# Substitutions in an antibody Fv against cyanobacterial Cmr5

The Fv covers a mostly helical surface of Cmr5, a CRISPR type III-B/RAMP module-associated protein from Cyanophyceae. Stretches near both ends of the target chain form this surface, which mixes aromatic, small and charged side chains and extends into a loop.

Target sequence: MTFDPRTIATPVYEALSGLRTQYNNQDARLKEQKSQAVELYTYLSTWGIMRLKAEETALSQDGKKDVVKKYFACLEQLSEIKNLANSDGLKTLKTLGTDEYLGLTGLGLTVAQEFSFWANAIYHDIKGE

Starting Fv: VH: QVQLQESGPGLVKPSETLSLTCTVSGFSISNDLLHWVRQAPGKGLEWLGVIIGGRRTWYNTPFTSRLTISVDTSKNQFSLKLSSVTAADTAVYYCARLHIDDSHHWGQGTLVTVSS VL: EIVLTQSPDFQSVTPKEKVTITCRASQSISKYLHWYQQKPDQSPKLLIKHASKLESGIPSRFSGSGSGTDFTLTINSLEAEDAATYYCQQHKIFTFTFGQGTKLEIK

Backbone model:
Amino acid sequence: MTFDPRTIATPVYEALSGLRTQYNNQDARLKEQKSQAVELYTYLSTWGIMRLKAEETALSQDGKKDVVKKYFACLEQLSEIKNLANSDGLKTLKTLGTDEYLGLTGLGLTVAQEFSFWANAIYHDIKGE
Amino acid sequence: QVQLQESGPGLVKPSETLSLTCTVSGFSISNDLLHWVRQAPGKGLEWLGVIIGGRRTWYNTPFTSRLTISVDTSKNQFSLKLSSVTAADTAVYYCARLHIDDSHHWGQGTLVTVSS
Amino acid sequence: EIVLTQSPDFQSVTPKEKVTITCRASQSISKYLHWYQQKPDQSPKLLIKHASKLESGIPSRFSGSGSGTDFTLTINSLEAEDAATYYCQQHKIFTFTFGQGTKLEIK
Repeated sequence: MTFDPRTIATPVYEALSGLRTQYNNQDARLKEQKSQAVELYTYLSTWGIMRLKAEETALSQDGKKDVVKKYFACLEQLSEIKNLANSDGLKTLKTLGTDEYLGLTGLGLTVAQEFSFWANAIYHDIKGE
Repeated sequence: QVQLQESGPGLVKPSETLSLTCTVSGFSISNDLLHWVRQAPGKGLEWLGVIIGGRRTWYNTPFTSRLTISVDTSKNQFSLKLSSVTAADTAVYYCARLHIDDSHHWGQGTLVTVSS
Repeated sequence: EIVLTQSPDFQSVTPKEKVTITCRASQSISKYLHWYQQKPDQSPKLLIKHASKLESGIPSRFSGSGSGTDFTLTINSLEAEDAATYYCQQHKIFTFTFGQGTKLEIK
């Protein structure tokens, strides 16, 4: 199946615009969100999707957790893999077959690129640290 | 100061292409959301489309076959072309920076009349 | 597509009165709604963002409320300069959409 680029863009836009609206005037949290969103592709390329899922609970910065949670919500919606975004997500990833895991990783990198694109647009006025 | 200003012909013949340019100052268009909105005389506002990050476009569904939004980053300009126009396309056309949470900026608007 | 329906379409009002304008969305848009004021021959002007956040420089007589599908713009003591058309606009999804407008005139 060929993915329409707008199929991926829609849930990512909703995720990041929602965070921006929900946390308006919370500058420190918005900076954390931008930082995480623009770095998702590099993180996944380096460390993999299983480690990123573990960060959802391990990260100390709330703004970064916000983005990782939205990332897995988007990935679950787009992949149609159930129980990926909830607290069973690590178990779900461990039980995927090799081909499923590779396919999910490919989609996951595409979704991460979309997060970086939308983060630069939606958070353009937020200065990084 | 952020400013947007529309320019282009005020009169376009039916079946031809309406072409407008928005000149932007006070910010770079490379990472922004830049919109075209129109308003027919006596009617409400109608969103036409957006160019995102200087390279992606998203058009309102009725316009997808006729509308093109493009950029010239070296001139800090973005443009609208609407093909095959009819009298129904007569409107004031606005370019705008419509951010989700940041300040909004609108051009002054330019009336384009479609008439033979 | 998210359709926004404003009420009323038109209202003739007396200065100093309280005015209420409503906007109803065809589906939940949480707080992702802006209000604009447009005076004749002028560009729209942002009044309220995120349903209830007053934009800088806008008089405190303007307020907004609501979440989900039902939203309200209130002008607590109408002034003559408030004669204008008011639009709601959603930013939850592309395509952005506007309400049809509410025109206020002074009696």

All structures and binding effects described here are predicted by computation, and none is measured. Binder residues carry H: or L: for the heavy or light chain, and unprefixed residues belong to the target. Numbering is sequential along each chain, not by an antibody scheme. Each mutant is built on and compared with the reference, the best design up to that point.

## H:I52V + H:R56S + H:W58F

The CDR-H2 mutant H:I52V + H:R56S + H:W58F ranks far lower than the starting Fv. In the reference, H:I52 rests against F117 and W118, H:R56 forms a salt bridge with E114 and lies against F117, and H:W58 meets R6 and A9. The mutant has no reliable pose. Shrinking all three side chains and removing a charge plausibly costs both packing and the salt bridge.

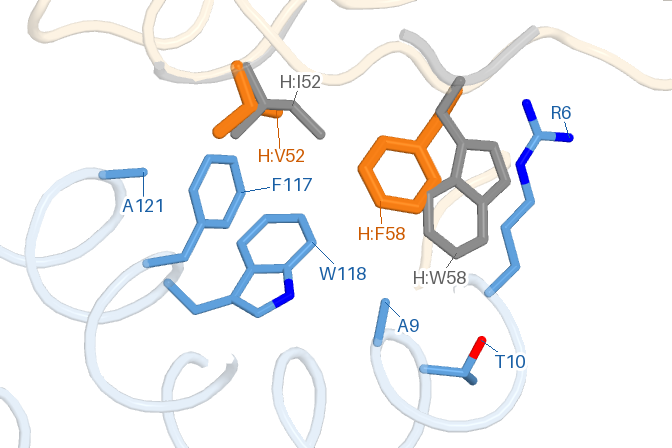
H:W58F and H:I52V overlaid on the reference pose, with old side chains in gray, new ones in orange, and target R6, A9, T10, F117, W118 and A121 in blue. The close-ups each come from a single predicted structure, whose polar contacts are dashed; the text goes by what most predictions agree on, which may be fewer bonds.

## H:R55N + H:R56Y + H:D102N

H:R55N + H:R56Y + H:D102N gives a large predicted loss. Both arginines originally contact F117, while H:D102 in CDR-H3 sits against the like-charged D125. Neutralizing that aspartate might ease repulsion, but the partner of E114 disappears at the same time. The mutant cannot be placed with confidence, so its new contacts are unknown.

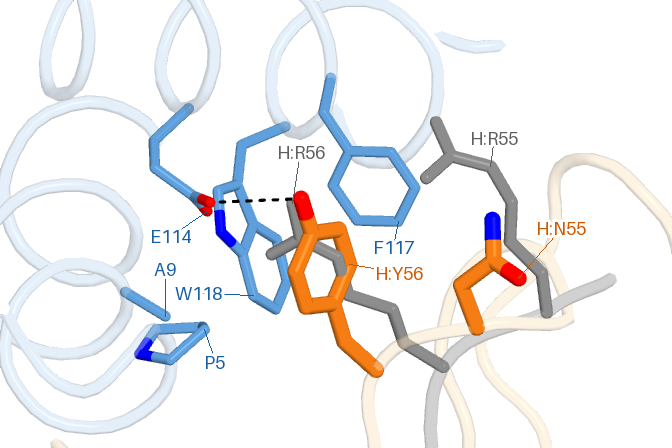
H:R56Y and H:R55N with target P5, A9, E114, F117 and W118.

## H:R55K

H:R55K ranks about level with the reference and is not kept. The arginine leans on F117, whereas the lysine makes no consistent target contact. This suggests that the contact from H:55 contributes little.

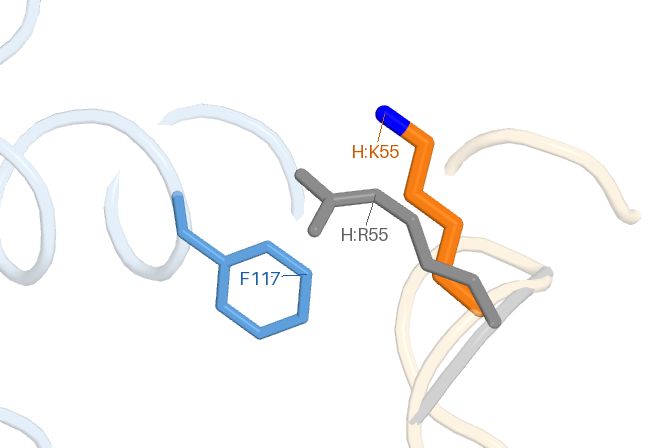
H:R55K with target F117.

## H:R56K

With H:R56K, the Fv is predicted to bind much more weakly. Lysine keeps the positive charge that pairs with E114, yet no dependable pose emerges. Charge alone therefore seems insufficient. Arginine's longer reach and flat guanidinium group may let it engage E114 and lie against the F117 ring at once.

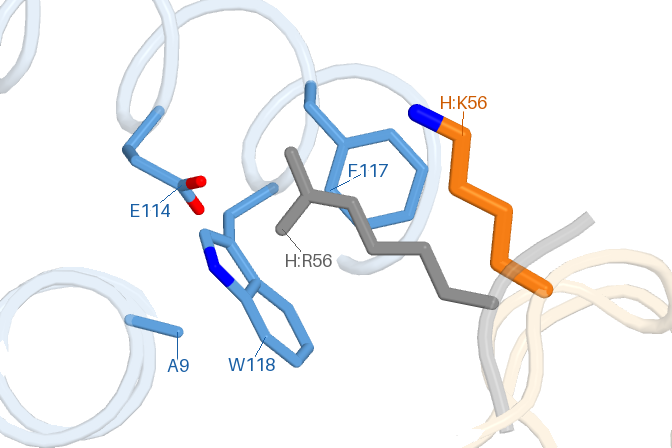
H:R56K with target A9, E114, F117 and W118.

## H:R56Y

H:R56Y on its own comes out far behind in the prediction. Tyrosine could in principle stack on F117, but it cannot form the salt bridge with E114, and the binding mode becomes uncertain. This substitution could by itself account for the loss in the earlier triple mutant containing it.

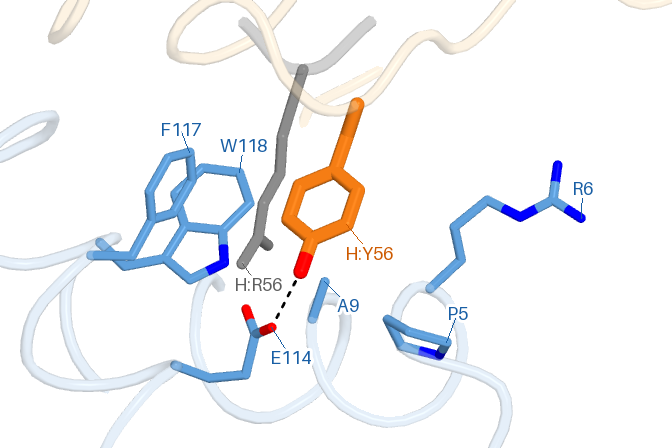
H:R56Y with target P5, R6, A9, E114, F117 and W118.

## L:K92L + L:F94Y

With L:K92L + L:F94Y in CDR-L3, the modelled interface deteriorates sharply. L:K92 only grazes Y13 and E14 in the reference, while L:F94 nestles against Y13 and W118. An added hydroxyl may fit poorly among these rings, or the positive charge near E14 may be missed. Without a trustworthy pose or single mutants, the cause stays open.

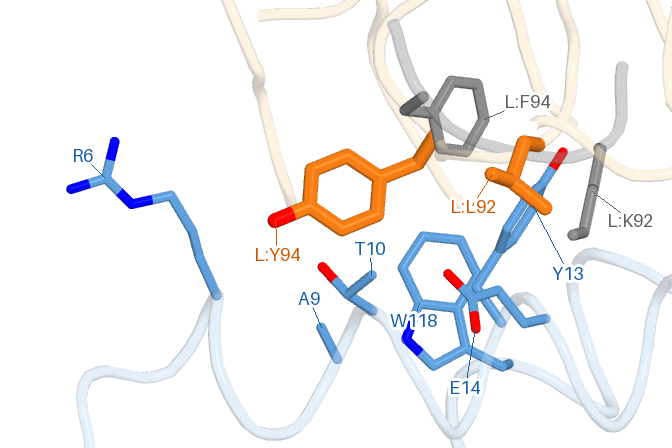
L:F94Y and L:K92L with target R6, A9, T10, Y13, E14 and W118.

## H:I52L + H:I100W + L:Y32F

H:I52L + H:I100W + L:Y32F ranks far lower, leaving the starting Fv as the reference. There, H:I52 contacts F117 and W118, H:I100 in CDR-H3 contacts Y13 and S17, and L:Y32 in CDR-L1 covers G18 and T21. The mutant finds no convincing placement. Tryptophan may be too bulky against the helix, or leucine's different branching may upset the fit.

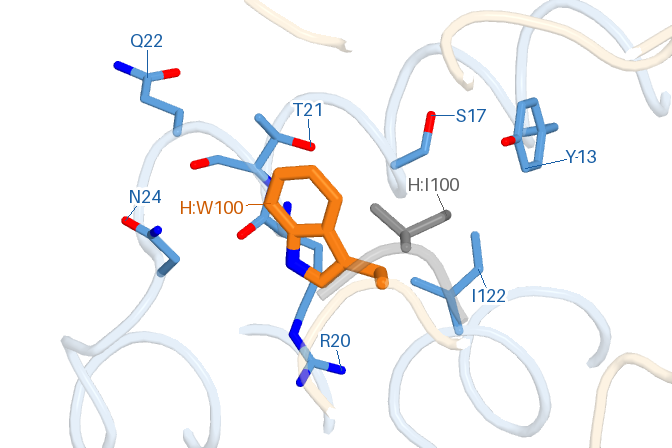
H:I100W overlaid on the reference pose, with target residues including Y13, S17, R20, T21 and I122.

## H:G53N + L:Y32F

H:G53N + L:Y32F is predicted to bind much more tightly and becomes the reference. H:G53 in CDR-H2 hardly reaches F117, but the asparagine hydrogen-bonds to the F117 backbone and fits against F117 and A121. L:F32 keeps the contact with G18 and gives up T21. Elsewhere, H:D102 gains a hydrogen bond to H124.

The asparagine's new contacts offer a plausible explanation, although neither substitution is tested alone and the gain belongs to the pair.

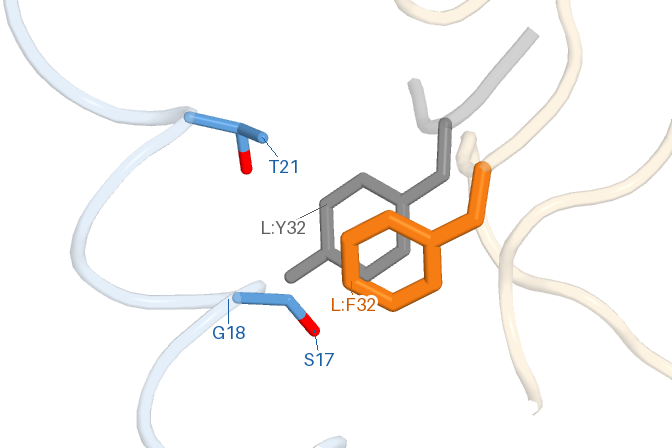
L:Y32F with target S17, G18 and T21.

## H:I100P + L:F94L

H:I100P + L:F94L comes out behind in the prediction. In the current reference H:I100 spans S17, R20 and T21, of which proline retains only S17. L:L94 still meets Y13 and W118. H:D101 picks up N24, but H:D32 loses its hydrogen bond to H124 and H:D102 loses contact with D125. Proline may reshape CDR-H3, and leucine may be a poorer partner for the aromatic rings.

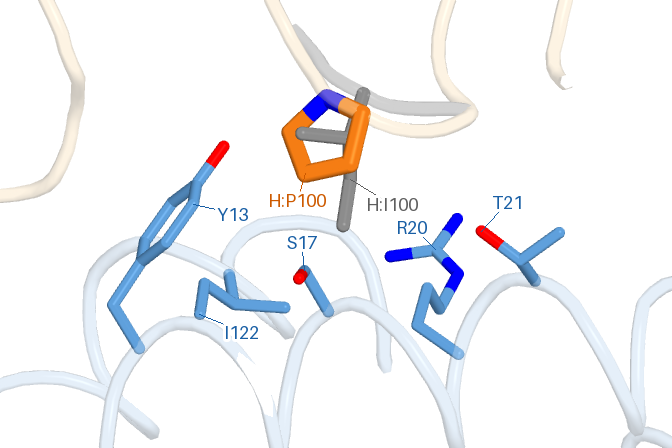
H:I100P with target Y13, S17, R20, T21 and I122.

## H:D101F + L:H91D + L:I93T

H:D101F + L:H91D + L:I93T brings a predicted gain, and all three substitutions are carried forward. In CDR-H3, H:101 trades a salt bridge with R20 for a ring lying across S17, R20, T21 and I122. In CDR-L3, L:D91 preserves the backbone hydrogen bond to Y13, and L:93 stays at the fringe of the interface.

Other contacts shift. H:I100 leaves S17, H:L33 loosens from A121, and H:H99 rests against I122 instead of hydrogen-bonding to its backbone. Broader nonpolar burial may outweigh the lost interactions, but the phenylalanine's share is not isolated.

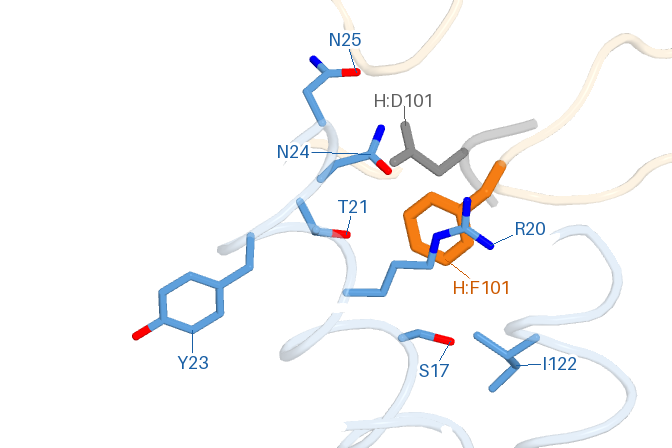
H:D101F with target residues including S17, R20, T21 and I122.

## H:L33V + H:R56Y + H:F101W

A large predicted loss follows H:L33V + H:R56Y + H:F101W. The mutant shortens H:L33, which only brushes W118 and A121, enlarges the ring at H:101, and removes the salt bridge to E114. Its pose is unresolved. H:R56Y is the likely culprit given its earlier effect alone, so little can be concluded about the other two.

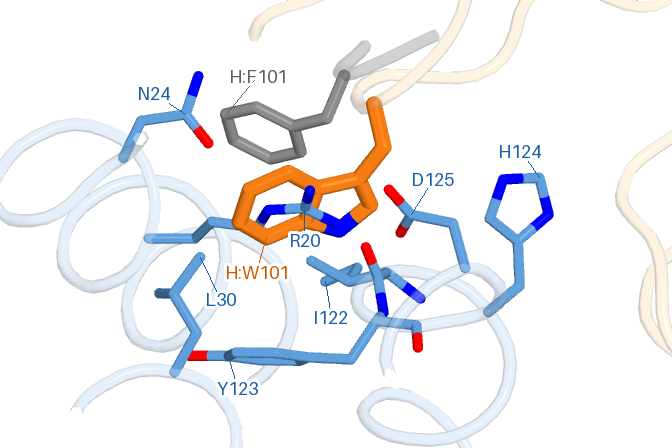
H:F101W overlaid on the reference pose, with target residues including R20, N24, I122 and H124.

## H:R55F + H:R56Y + H:F101W

H:R55F + H:R56Y + H:F101W ranks far below the reference. Aromatic rings replace both arginines beside F117, and no well-defined complex results. Extra aromatic surface apparently does not make up for losing H:R56. Because H:F101W again accompanies H:R56Y, its own effect remains unknown.

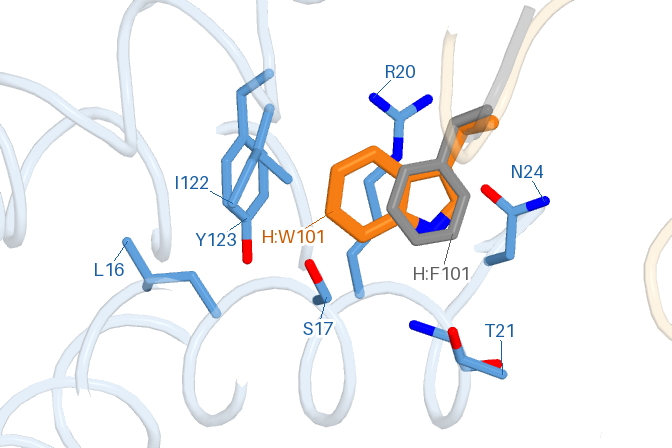
H:F101W overlaid on the reference pose, with target residues including S17, R20, T21 and I122.

## H:L33F

With H:L33F in CDR-H1, the modelled interface improves, and this mutant becomes the reference. Where leucine only skims W118 and A121, phenylalanine sits against both and also reaches Y13. The gain can be assigned to this single substitution, whose larger ring probably fills space between the two helical stretches.

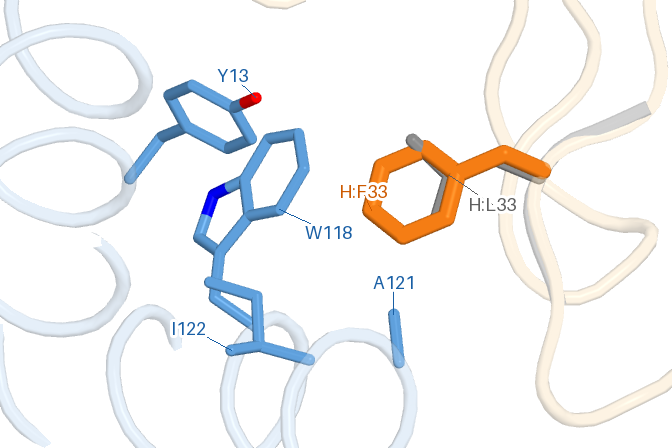
H:L33F with target Y13, W118, A121 and I122.

## L:F32L

L:F32L leaves predicted binding essentially unchanged and is not adopted. The phenylalanine now contacts S17, whereas leucine makes only a glancing contact with T21. A ring at this position thus appears dispensable.

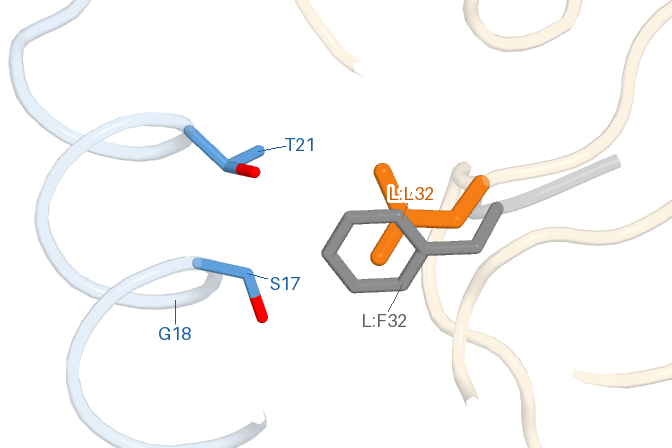
L:F32L with target S17, G18 and T21.

## Combined substitutions and target preferences

The best design overall carries H:L33F + H:G53N + H:D101F + L:Y32F + L:H91D + L:I93T. It ranks far higher than the starting Fv, and its interface is predicted with confidence.

Final Fv: VH: QVQLQESGPGLVKPSETLSLTCTVSGFSISNDFLHWVRQAPGKGLEWLGVIINGRRTWYNTPFTSRLTISVDTSKNQFSLKLSSVTAADTAVYYCARLHIFDSHHWGQGTLVTVSS VL: EIVLTQSPDFQSVTPKEKVTITCRASQSISKFLHWYQQKPDQSPKLLIKHASKLESGIPSRFSGSGSGTDFTLTINSLEAEDAATYYCQQDKTFTFTFGQGTKLEIK

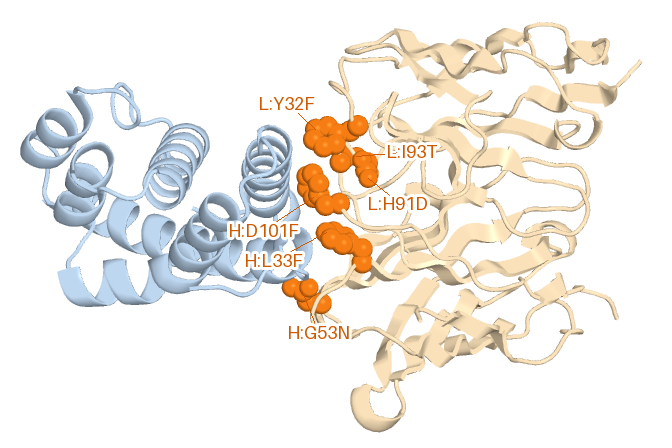
The whole final complex, with the target in pale blue, the binder in pale orange, and side chains that differ from the start as orange spheres.

The predictions favor hydrophobic and aromatic cover over Y13, F117 and W118, supplied by H:F33, H:I52, H:W58 and L:F94. Among these, only phenylalanine at H:33 is supported by a single substitution. Beside this patch, they strongly favor arginine at H:56, which pairs with E114 while lying against F117.

With support from combined substitutions only, they also favor asparagine at H:53, where it reaches the F117 backbone, and phenylalanine at H:101, across S17, R20, T21 and I122. The loop residue H124 takes polar partners, with modelled hydrogen bonds from H:D32, H:R97, H:D102 and the backbone of H:N31. On the light chain, L:K92 pairs with E14 and the L:D91 backbone holds Y13.

H:55 tolerates lysine and L:32 tolerates leucine. The predictions argue most clearly against replacing H:R56, even with lysine. They also disfavor the tested combinations that alter H:I52, H:W58, H:I100 or L:F94, although the individual costs at those positions are unresolved.